# An antibody Fv against a helix and strand surface of hemerythrin

A tyrosine stands out from a helix of hemerythrin from Hyphomicrobiales, with an arginine one turn away and strands bearing aromatic and acidic residues alongside. This surface is the target for an antibody Fv. Computation supplies both the structures and the verdict on whether each change helps, harms or maintains binding; nothing here is measured.

Target sequence: MSTSKANDTILDVRQIMPHMRHPLIFDTFDQLEPGKSFLVVNDHDPRPLLYRFGINYPGKFDWDYVAKGPEIWKVRISREAE

Starting Fv: VH: EVQLVESGGGLVQPGGSLRLSCAASGFTLSSGYIHWVRQAPGKGLEWVAVVFTDIDETNYADSVKGRFTISADTSKNTAYLQMNSLRAEDTAVYYCSRWRVKGGFKFNYWGQGTLVTVSS VL: DIQMTQSPSSLSASVGDRVTITCRASQDIIGFLAWYQQKPGKAPKLLIYSASYLASGVPSRFSGSRSGTDFTLTISSLQPEDFATYYCQQLNLLTDTSTFGQGTKVEIK

Computed backbone of the complex, before any changes:
């Protein structure tokens, strides 16, 4: 299997203090161009983040699990084209 | 066209079992939330169960916990509600409802419902 | 579990009236709220998602708002096709639970 190189900016937050992870991810999303995406790499299911995206960016994002743990979780977060 | 179709309702005696199906077409069930919601005759909507198909996590209303089991089979593009130990108060139209995560939760779909009657 | 208290349970109004329906959560919601319209014999139809966002194809006379634990659906100028029952639904994405309000039946005077 070959994925396109550099299709997504990778944001690995596993070495980031937990309380700083969400602010960093939101800052990254805010800087995305419409239609673009980034890949969050986390050490647990980032489901609480999905909830916060639903509240803070309703209608504006996509969320797609790329890896589903148990050790490594990856979610592609996309900014809707507008 | 996106469509959800419930089936498997019918008349059953108290203590009996039924399995409801929610067949999806026009999209895949590999992502998002599938809920079962019921409505007793002349009554309001009552949430019953959910599966988050992305990671197969489930939960249930207290009124059905231990008796009902929700599942999804993505290879058949179908969600299920296994109902055991049925009671008269379970009589209702049962809807399946889907929330997509894609599009920031703006997409919600419902089937037309299937009637379950629990009566002796 | 979060309880949603919806009011009024029913109301009568004339075409052209402004109609307001309220749901109150029993505690602060760590989730989002949807509004639905349901006509007899039909499945519910989404009107509002995430408290205030209009669903696709829904007329602009419908709007939603939030103040603390109070959520409001407003129909700015009631039309004959708006005769229906309305429900709010709370979705808690952290616990994978949900609750509905009791419903509000809107009848034409």
């Amino acid at each position: 299997m070959s994925t396109s190189k550099a299709n997504d900016t990778i944001l690995d937050v596993r070495q980031i203090m937990p309380h700083m992870r969400h602010p960093l991810i939101f800052d990254t999303f805010d800087q995305l161009e419409p239609g673009k995406s980034f890949l969050v790499v986390n050490d647990h299911d980032p489901r609480p983040l999905l909830y916060r995206f639903g509240i803070n960016y309703p209608g504006k994002f996509d969320w797609d699990y790329v890896a589903k743990g148990p050790e490594i979780w990856k979610v592609r977060i996309s900014r809707e084209a507008e | 066209e996106v469509q959800l179709v419930e089936s498997g309702g019918g008349l059953v005696q108290p203590g009996g079992s039924l399995r409801l199906s929610c067949a999806a077409s026009g999209f895949t069930l590999s992502s998002g939330y599938i809920h079962w919601v019921r409505q007793a005759p002349g009554k309001g909507l009552e949430w019953v169960a959910v599966v988050f198909t992305d990671i197969d996590e489930t939960n249930y209303a207290d009124s059905v916990k231990g008796r009902f089991t929700i599942s999804a089979d993505t290879s058949k593009n179908t969600a299920y509600l296994q109902m055991n130990s049925l009671r008269a108060e379970d009589t209702a139209v049962y809807y399946c409802s889907r929330w997509r995560v894609k599009g920031g939760f703006k997409f919600n779909y419902w089937g037309q419902g299937t009637l379950v009657t629990v009566s002796s | 579990d979060i309880q949603m208290t919806q009011s009024p349970s029913s109301l009568s109004a004339s075409v052209g009236d402004r109609v307001t329906i309220t749901c109150r959560a029993s505690q602060d919601i760590i989730g989002f709220l949807a509004w639905y319209q349901q006509k007899p014999g039909k499945a519910p139809k989404l009107l509002i998602y995430s408290a205030s966002y209009l669903a696709s194809g829904v007329p602009s006379r419908f709007s939603g708002s939030r103040s603390g634990t109070d959520f409001t659906l407003t129909i700015s100028s009631l039309q004959p096709e708006d005769f229906a029952t309305y429900y709010c639904q709370q979705l808690n994405l952290l616990t994978d639970t949900s609750t509905f309000g009791q419903g509000t039946k809107v009848e034409i005077k």

Numbering runs sequentially along each chain and follows no antibody convention. The starting Fv, which has no reliably modelled position on the target, is the first lead.

## The binding loops and their aromatic partners

When heavy-chain Val101Leu is introduced into the current lead, predicted binding improves. The Fv now settles into a defined pose, with this CDR-H3 leucine against target Leu50 and Trp63. Its longer side chain plausibly reaches this nonpolar patch more easily, although there is no dependable valine pose for comparison. The variant becomes the current lead.

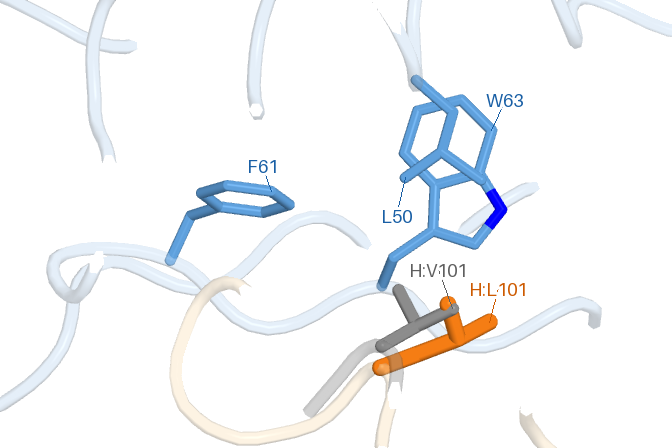
Heavy-chain Val101Leu beside target Leu50, Phe61 and Trp63, with the old side chain gray, the new one orange and target residues blue. These views use one predicted model apiece and draw its polar contacts as dashes; a bond that most other predictions lack is treated as absent in the text.

Following heavy-chain Phe52Ile, the Fv is predicted to bind more weakly. The CDR-H2 phenylalanine rests against target Arg47 and Tyr65, whereas with isoleucine the placement of the Fv becomes uncertain. A flat ring probably suits these arginine and tyrosine partners better than a branched aliphatic group. Phenylalanine stays.

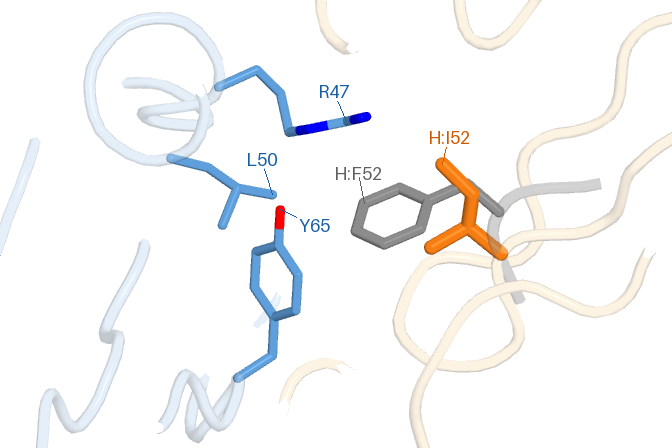
Heavy-chain Phe52Ile near target Arg47, Leu50 and Tyr65.

Adding heavy-chain Ser31Ala, Phe52Leu and Phe105Asp with light-chain Leu93Asn should make binding far weaker. In the current lead, heavy-chain Ser31 has no persistent partner, but Phe52 meets target Arg47 and Tyr65, and Phe105 covers target Leu50, Gly54 and Phe61. Light-chain Leu93 lies against target Tyr51, the helical tyrosine. Removing two rings and putting polar groups on nonpolar surface could explain why no trustworthy pose remains, though the blame cannot be divided. All four are discarded.

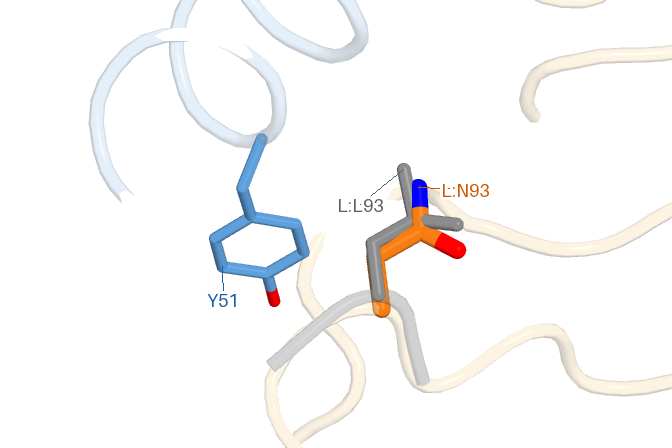
Light-chain Leu93Asn near target Tyr51, with the variant superimposed on the earlier design's pose.

Judged against the current lead, the variant with heavy-chain Asp54Met and Gly104Gln and light-chain Ile29Leu and Asp96Lys has a far looser predicted hold. It too lacks a settled pose. Beforehand, heavy-chain Asp54 contacts target Tyr65 and Lys68, while Gly104 forms backbone hydrogen bonds with target Gly59 and Phe61. Light-chain Ile29 only grazes target Tyr51, and Asp96 makes a salt bridge to target Arg47. Reversing that charge and crowding the glycine position are both plausible causes, and none of the four is kept.

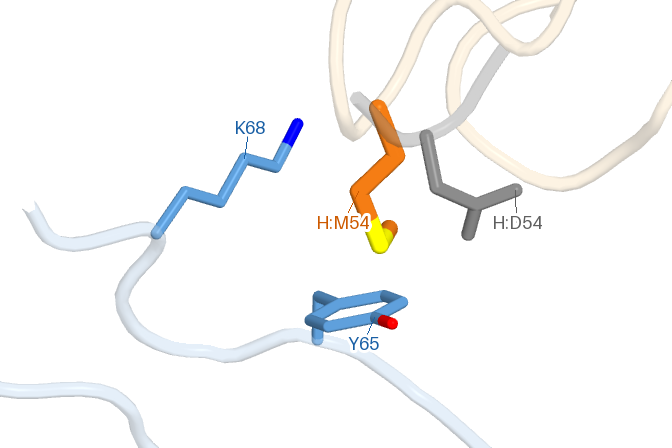
Heavy-chain Asp54Met near target Tyr65 and Lys68, with the variant superimposed on the earlier design's pose.

## The light chain around target Tyr51

The Fv with light-chain Ile30His should bind more avidly than the current lead. Isoleucine in CDR-L1 touches target Tyr51 and hydrogen-bonds to it through the backbone. Histidine also bonds to and lies against Tyr51, and reaches target Ile55 as well. Nearby, light-chain Phe32 gains contact with target Tyr51, Gly54 and Ile55, suggesting that the polar ring helps seat the loop along the helix. Histidine is carried forward.

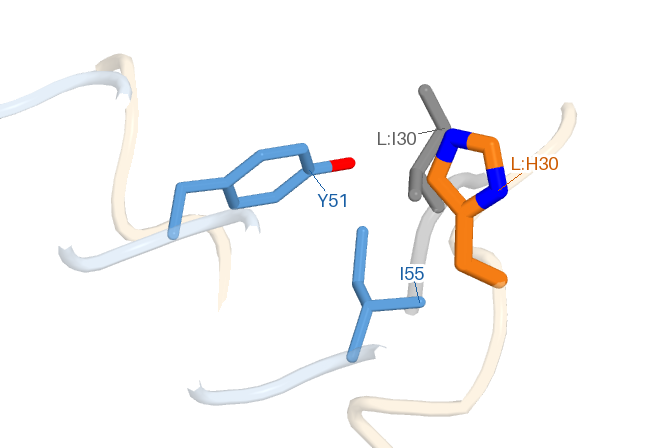
Light-chain Ile30His beside target Tyr51 and Ile55.

The light-chain Leu93Ile variant, set against the current lead, is a stronger predicted binder. Both residues contact target Tyr51 and make a backbone hydrogen bond to target Arg47, but isoleucine also touches target Leu50. Moving the branch nearer the backbone apparently improves the fit of CDR-L3 without adding bulk. Isoleucine joins the lead.

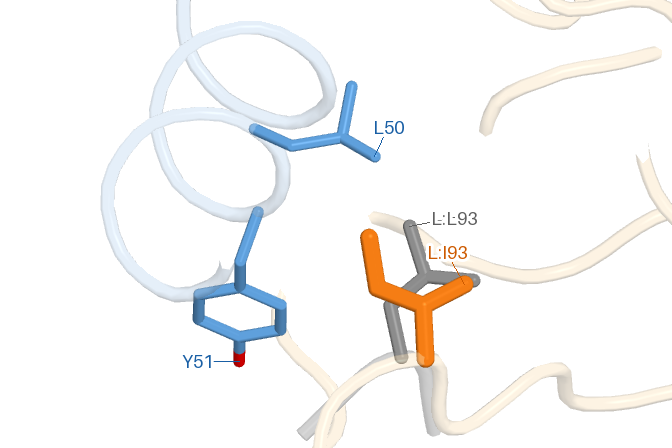
Light-chain Leu93Ile beside target Leu50 and Tyr51.

## The two ends of the helix

When heavy-chain Glu57Asp and light-chain Gly31Asn enter the current lead, modelled binding improves. The shorter acid keeps the salt bridge to target Arg47, despite approaching the like charge of target Asp45. The asparagine hydrogen-bonds to the backbone of target Gly54, where glycine had no steady partner.

Elsewhere, heavy-chain Ser31, Phe52 and Ile55 gain contacts with target Tyr65, Leu50 and Lys68, respectively. Heavy-chain Gly104 loses its bond to target Gly59, light-chain His30 its bond to target Tyr51, and light-chain Tyr49 its contact with target Pro58. The benefit cannot be assigned to either substitution, and both are retained.

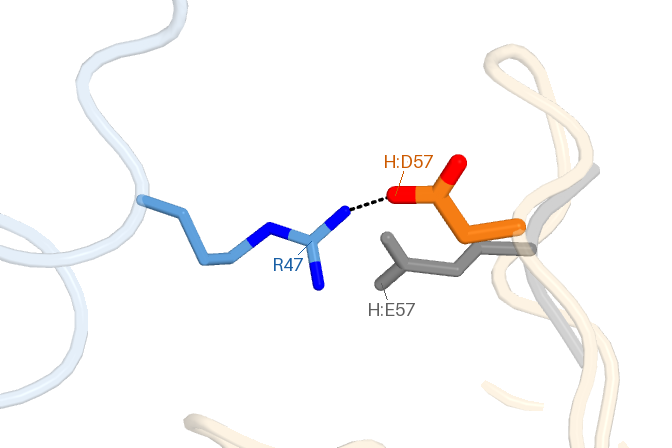
Heavy-chain Glu57Asp beside target Arg47.

Following light-chain Tyr49Lys, the Fv is expected to bind far more weakly. This framework tyrosine lies against target Gly59, in the loop beyond the helix, and the lysine variant has no dependable pose. A broad ring probably covers the exposed glycine backbone in a way that a flexible, charged chain cannot. Tyrosine remains.

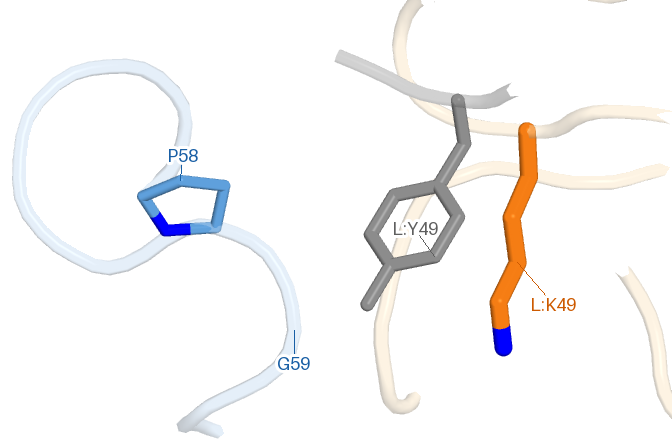
Light-chain Tyr49Lys near target Pro58 and Gly59.

## CDR-H3 along the target strand

Adding heavy-chain Gly104Glu and light-chain Ser50Ala should make binding far weaker. The glycine's backbone bond to target Phe61 disappears, and the new carboxylate sits near target Asp62. Alanine meets target Pro58 more fully than serine does, but heavy-chain Ser31 and Phe52 lose their recently gained contacts. Charge repulsion and disrupted backbone pairing are the likeliest causes, although neither substitution is tested alone. Both are dropped.

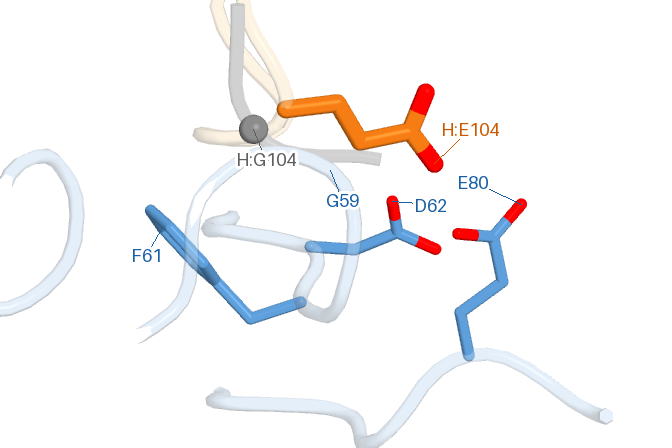
Heavy-chain Gly104Glu near target Gly59, Phe61, Asp62 and Glu80.

Compared with the current lead, the heavy-chain Gly103Ser variant has a looser predicted hold. Serine preserves the backbone bonds to target Phe61 and Asp62 and adds a hydrogen bond to target Glu80, while light-chain Ser50 closes on target Pro58. However, heavy-chain Ser31 loses its bond to target Tyr65, and Phe52 leaves target Leu50. Even a small side chain may shift the Fv enough to outweigh a new bond, so glycine stays.

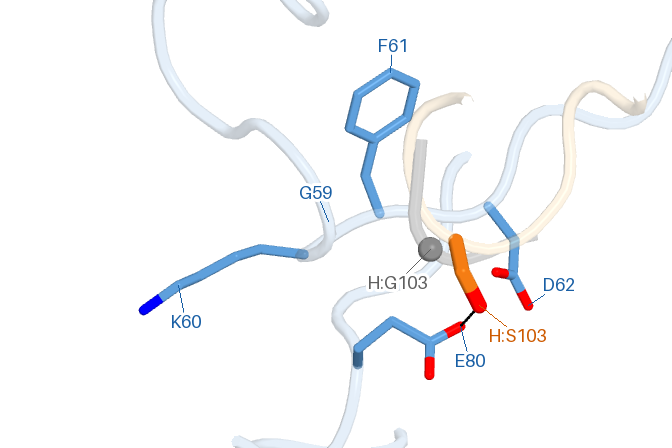
Heavy-chain Gly103Ser near target Gly59, Lys60, Phe61, Asp62 and Glu80.

The Fv with heavy-chain Arg100Ser should bind about as avidly as the current lead. Neither residue engages the target consistently, which probably explains the tolerance. Heavy-chain Gly104 recovers its backbone bond to target Gly59 without evident benefit, and the lead is unchanged.

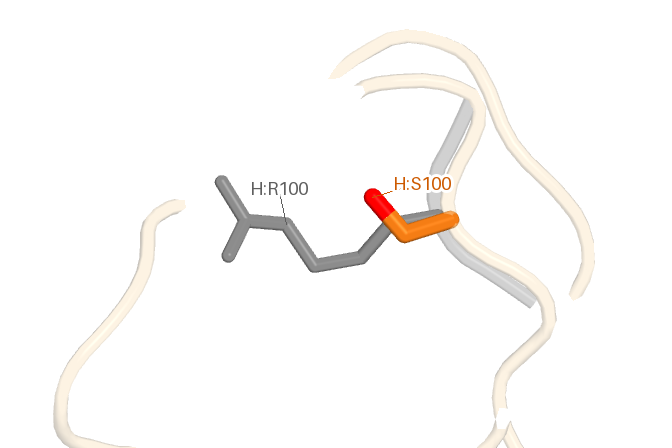
Heavy-chain Arg100Ser, with no target residue close enough to be drawn.

## The aromatic patches and their rim

The variant combining heavy-chain Thr53Leu and Arg100Ser with light-chain Phe32Tyr and Thr95Ile is a stronger predicted binder than the current lead. Of these positions, only light-chain 32 steadily touches the target. Tyrosine keeps the ring contacts with target Tyr51, Gly54 and Ile55 and adds a hydrogen bond to the Tyr51 backbone.

Heavy-chain Gly104 and Lys106 gain bonds to the backbone of target Gly59, and heavy-chain Ile55 trades target Lys68 for Trp73. Heavy-chain Ser31 and Phe52 give up their contacts with target Tyr65 and Leu50, respectively. The new hydroxyl is an appealing explanation, but its effect is not isolated. All four substitutions pass into the lead.

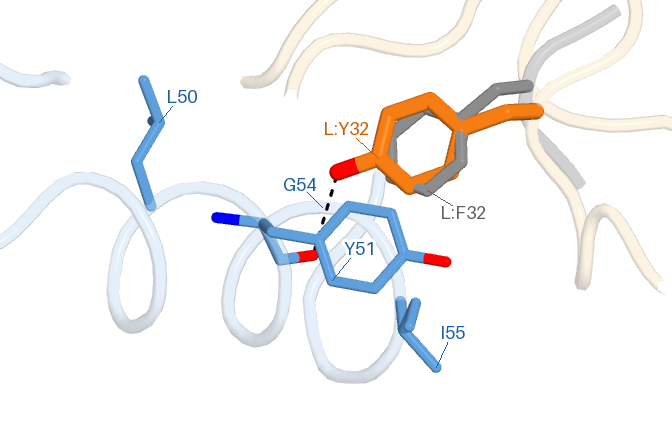
Light-chain Phe32Tyr beside target Leu50, Tyr51, Gly54 and Ile55.

When heavy-chain Ile55Val, Leu101Phe and Lys102Ile are introduced with light-chain Tyr53Ser, predicted binding weakens. Heavy-chain Val55 still meets target Tyr65 and Trp73. Phe101 touches target Leu50 and Trp63 but lacks the leucine's backbone bond to Trp63. Ile102 forfeits the salt bridge to target Asp64 and only brushes target Phe61 and Asp62, while light-chain Ser53 no longer reaches target Pro58. Any of these losses could contribute, and the variant is set aside.

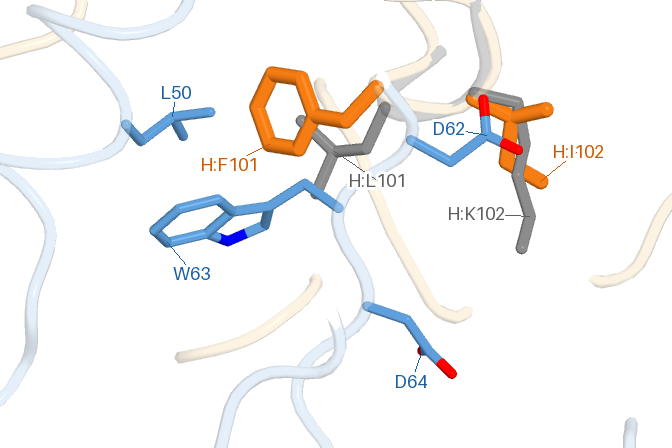
Heavy-chain Leu101Phe and Lys102Ile near target Leu50, Asp62, Trp63 and Asp64.

Following heavy-chain Tyr33Phe and Leu101Val with light-chain His30Trp and Ile93Trp, the Fv is predicted to bind more weakly. Heavy-chain position 33 remains marginal, and Val101 keeps both the backbone bond and the contact with target Trp63. Light-chain Trp30 likewise preserves contact with target Tyr51 and Ile55. Light-chain Trp93 retains its backbone bond to target Arg47 but loses target Leu50 and Tyr51, perhaps because it is too bulky. Heavy-chain Phe52 regains target Leu50 as Ile55 loses target Trp73. No single cause is established, and the lead stands.

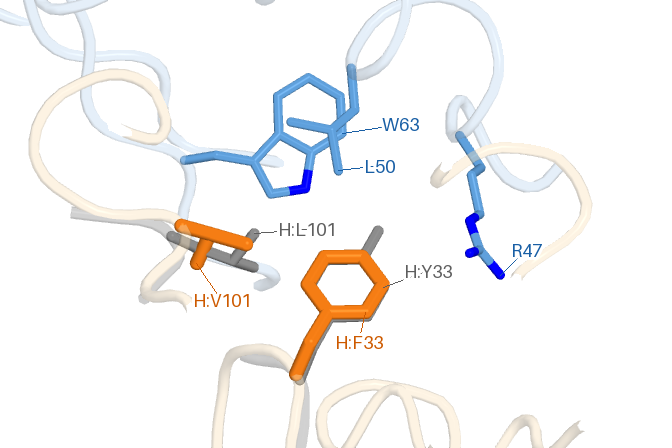
Heavy-chain Leu101Val and Tyr33Phe near target Arg47, Leu50 and Trp63.

Adding light-chain Leu94Phe should make essentially no difference to binding. Both side chains lie against target Tyr51, and the ring also reaches target Pro48. The extra contact brings no clear gain, so leucine is kept.

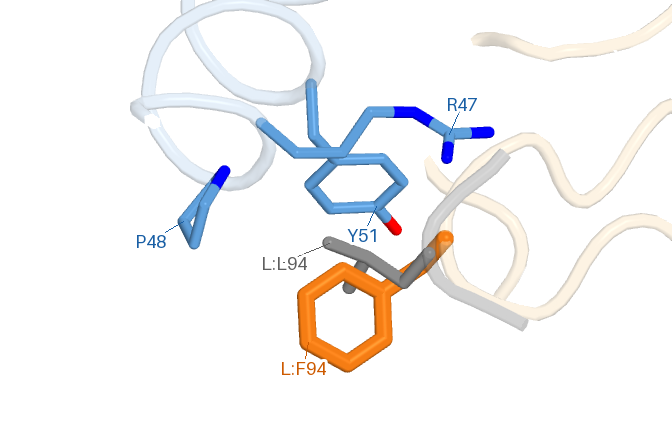
Light-chain Leu94Phe near target Arg47, Pro48 and Tyr51.

## The assembled interface

The best design carries heavy-chain Thr53Leu, Glu57Asp, Arg100Ser and Val101Leu, with light-chain Ile30His, Gly31Asn, Phe32Tyr, Leu93Ile and Thr95Ile. It is predicted to bind far better than the starting Fv, and its interface is modelled with confidence.

Final Fv: VH: EVQLVESGGGLVQPGGSLRLSCAASGFTLSSGYIHWVRQAPGKGLEWVAVVFLDIDDTNYADSVKGRFTISADTSKNTAYLQMNSLRAEDTAVYYCSRWSLKGGFKFNYWGQGTLVTVSS VL: DIQMTQSPSSLSASVGDRVTITCRASQDIHNYLAWYQQKPGKAPKLLIYSASYLASGVPSRFSGSRSGTDFTLTISSLQPEDFATYYCQQLNILIDTSTFGQGTKVEIK

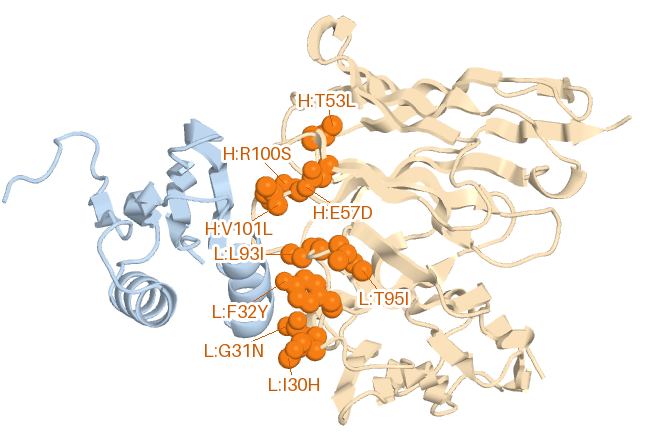
The final complex, with the target pale blue, the Fv pale orange and side chains that differ from the start shown as orange spheres.

On the helix, the predictions favor enclosing target Tyr51 with polar rings at light-chain 30 and 32 and moderately sized hydrophobic residues at 93 and 94, though 94 also accepts phenylalanine. Light-chain Asn31 bonds to the helix backbone, and heavy-chain Phe105 covers target Leu50, Gly54 and Phe61. Target Arg47 takes acids at heavy-chain 57 and light-chain 96, plus a ring at heavy-chain 52.

Along the strand, they favor backbone pairing through heavy-chain Leu101, Gly103 and Gly104, with Lys102 and Lys106 facing target Asp64 and Glu80. Heavy-chain Asp54 and Ile55 meet target Tyr65, while light-chain Tyr49 and Tyr53 cover target Gly59 and Pro58.

Single substitutions argue against removing the rings at heavy-chain 52 and light-chain 49 or enlarging heavy-chain Gly103. Combined variants suggest, less certainly, avoiding a side chain at heavy-chain 104, lost salt bridges, polar groups on the nonpolar patches and excess bulk at light-chain 93.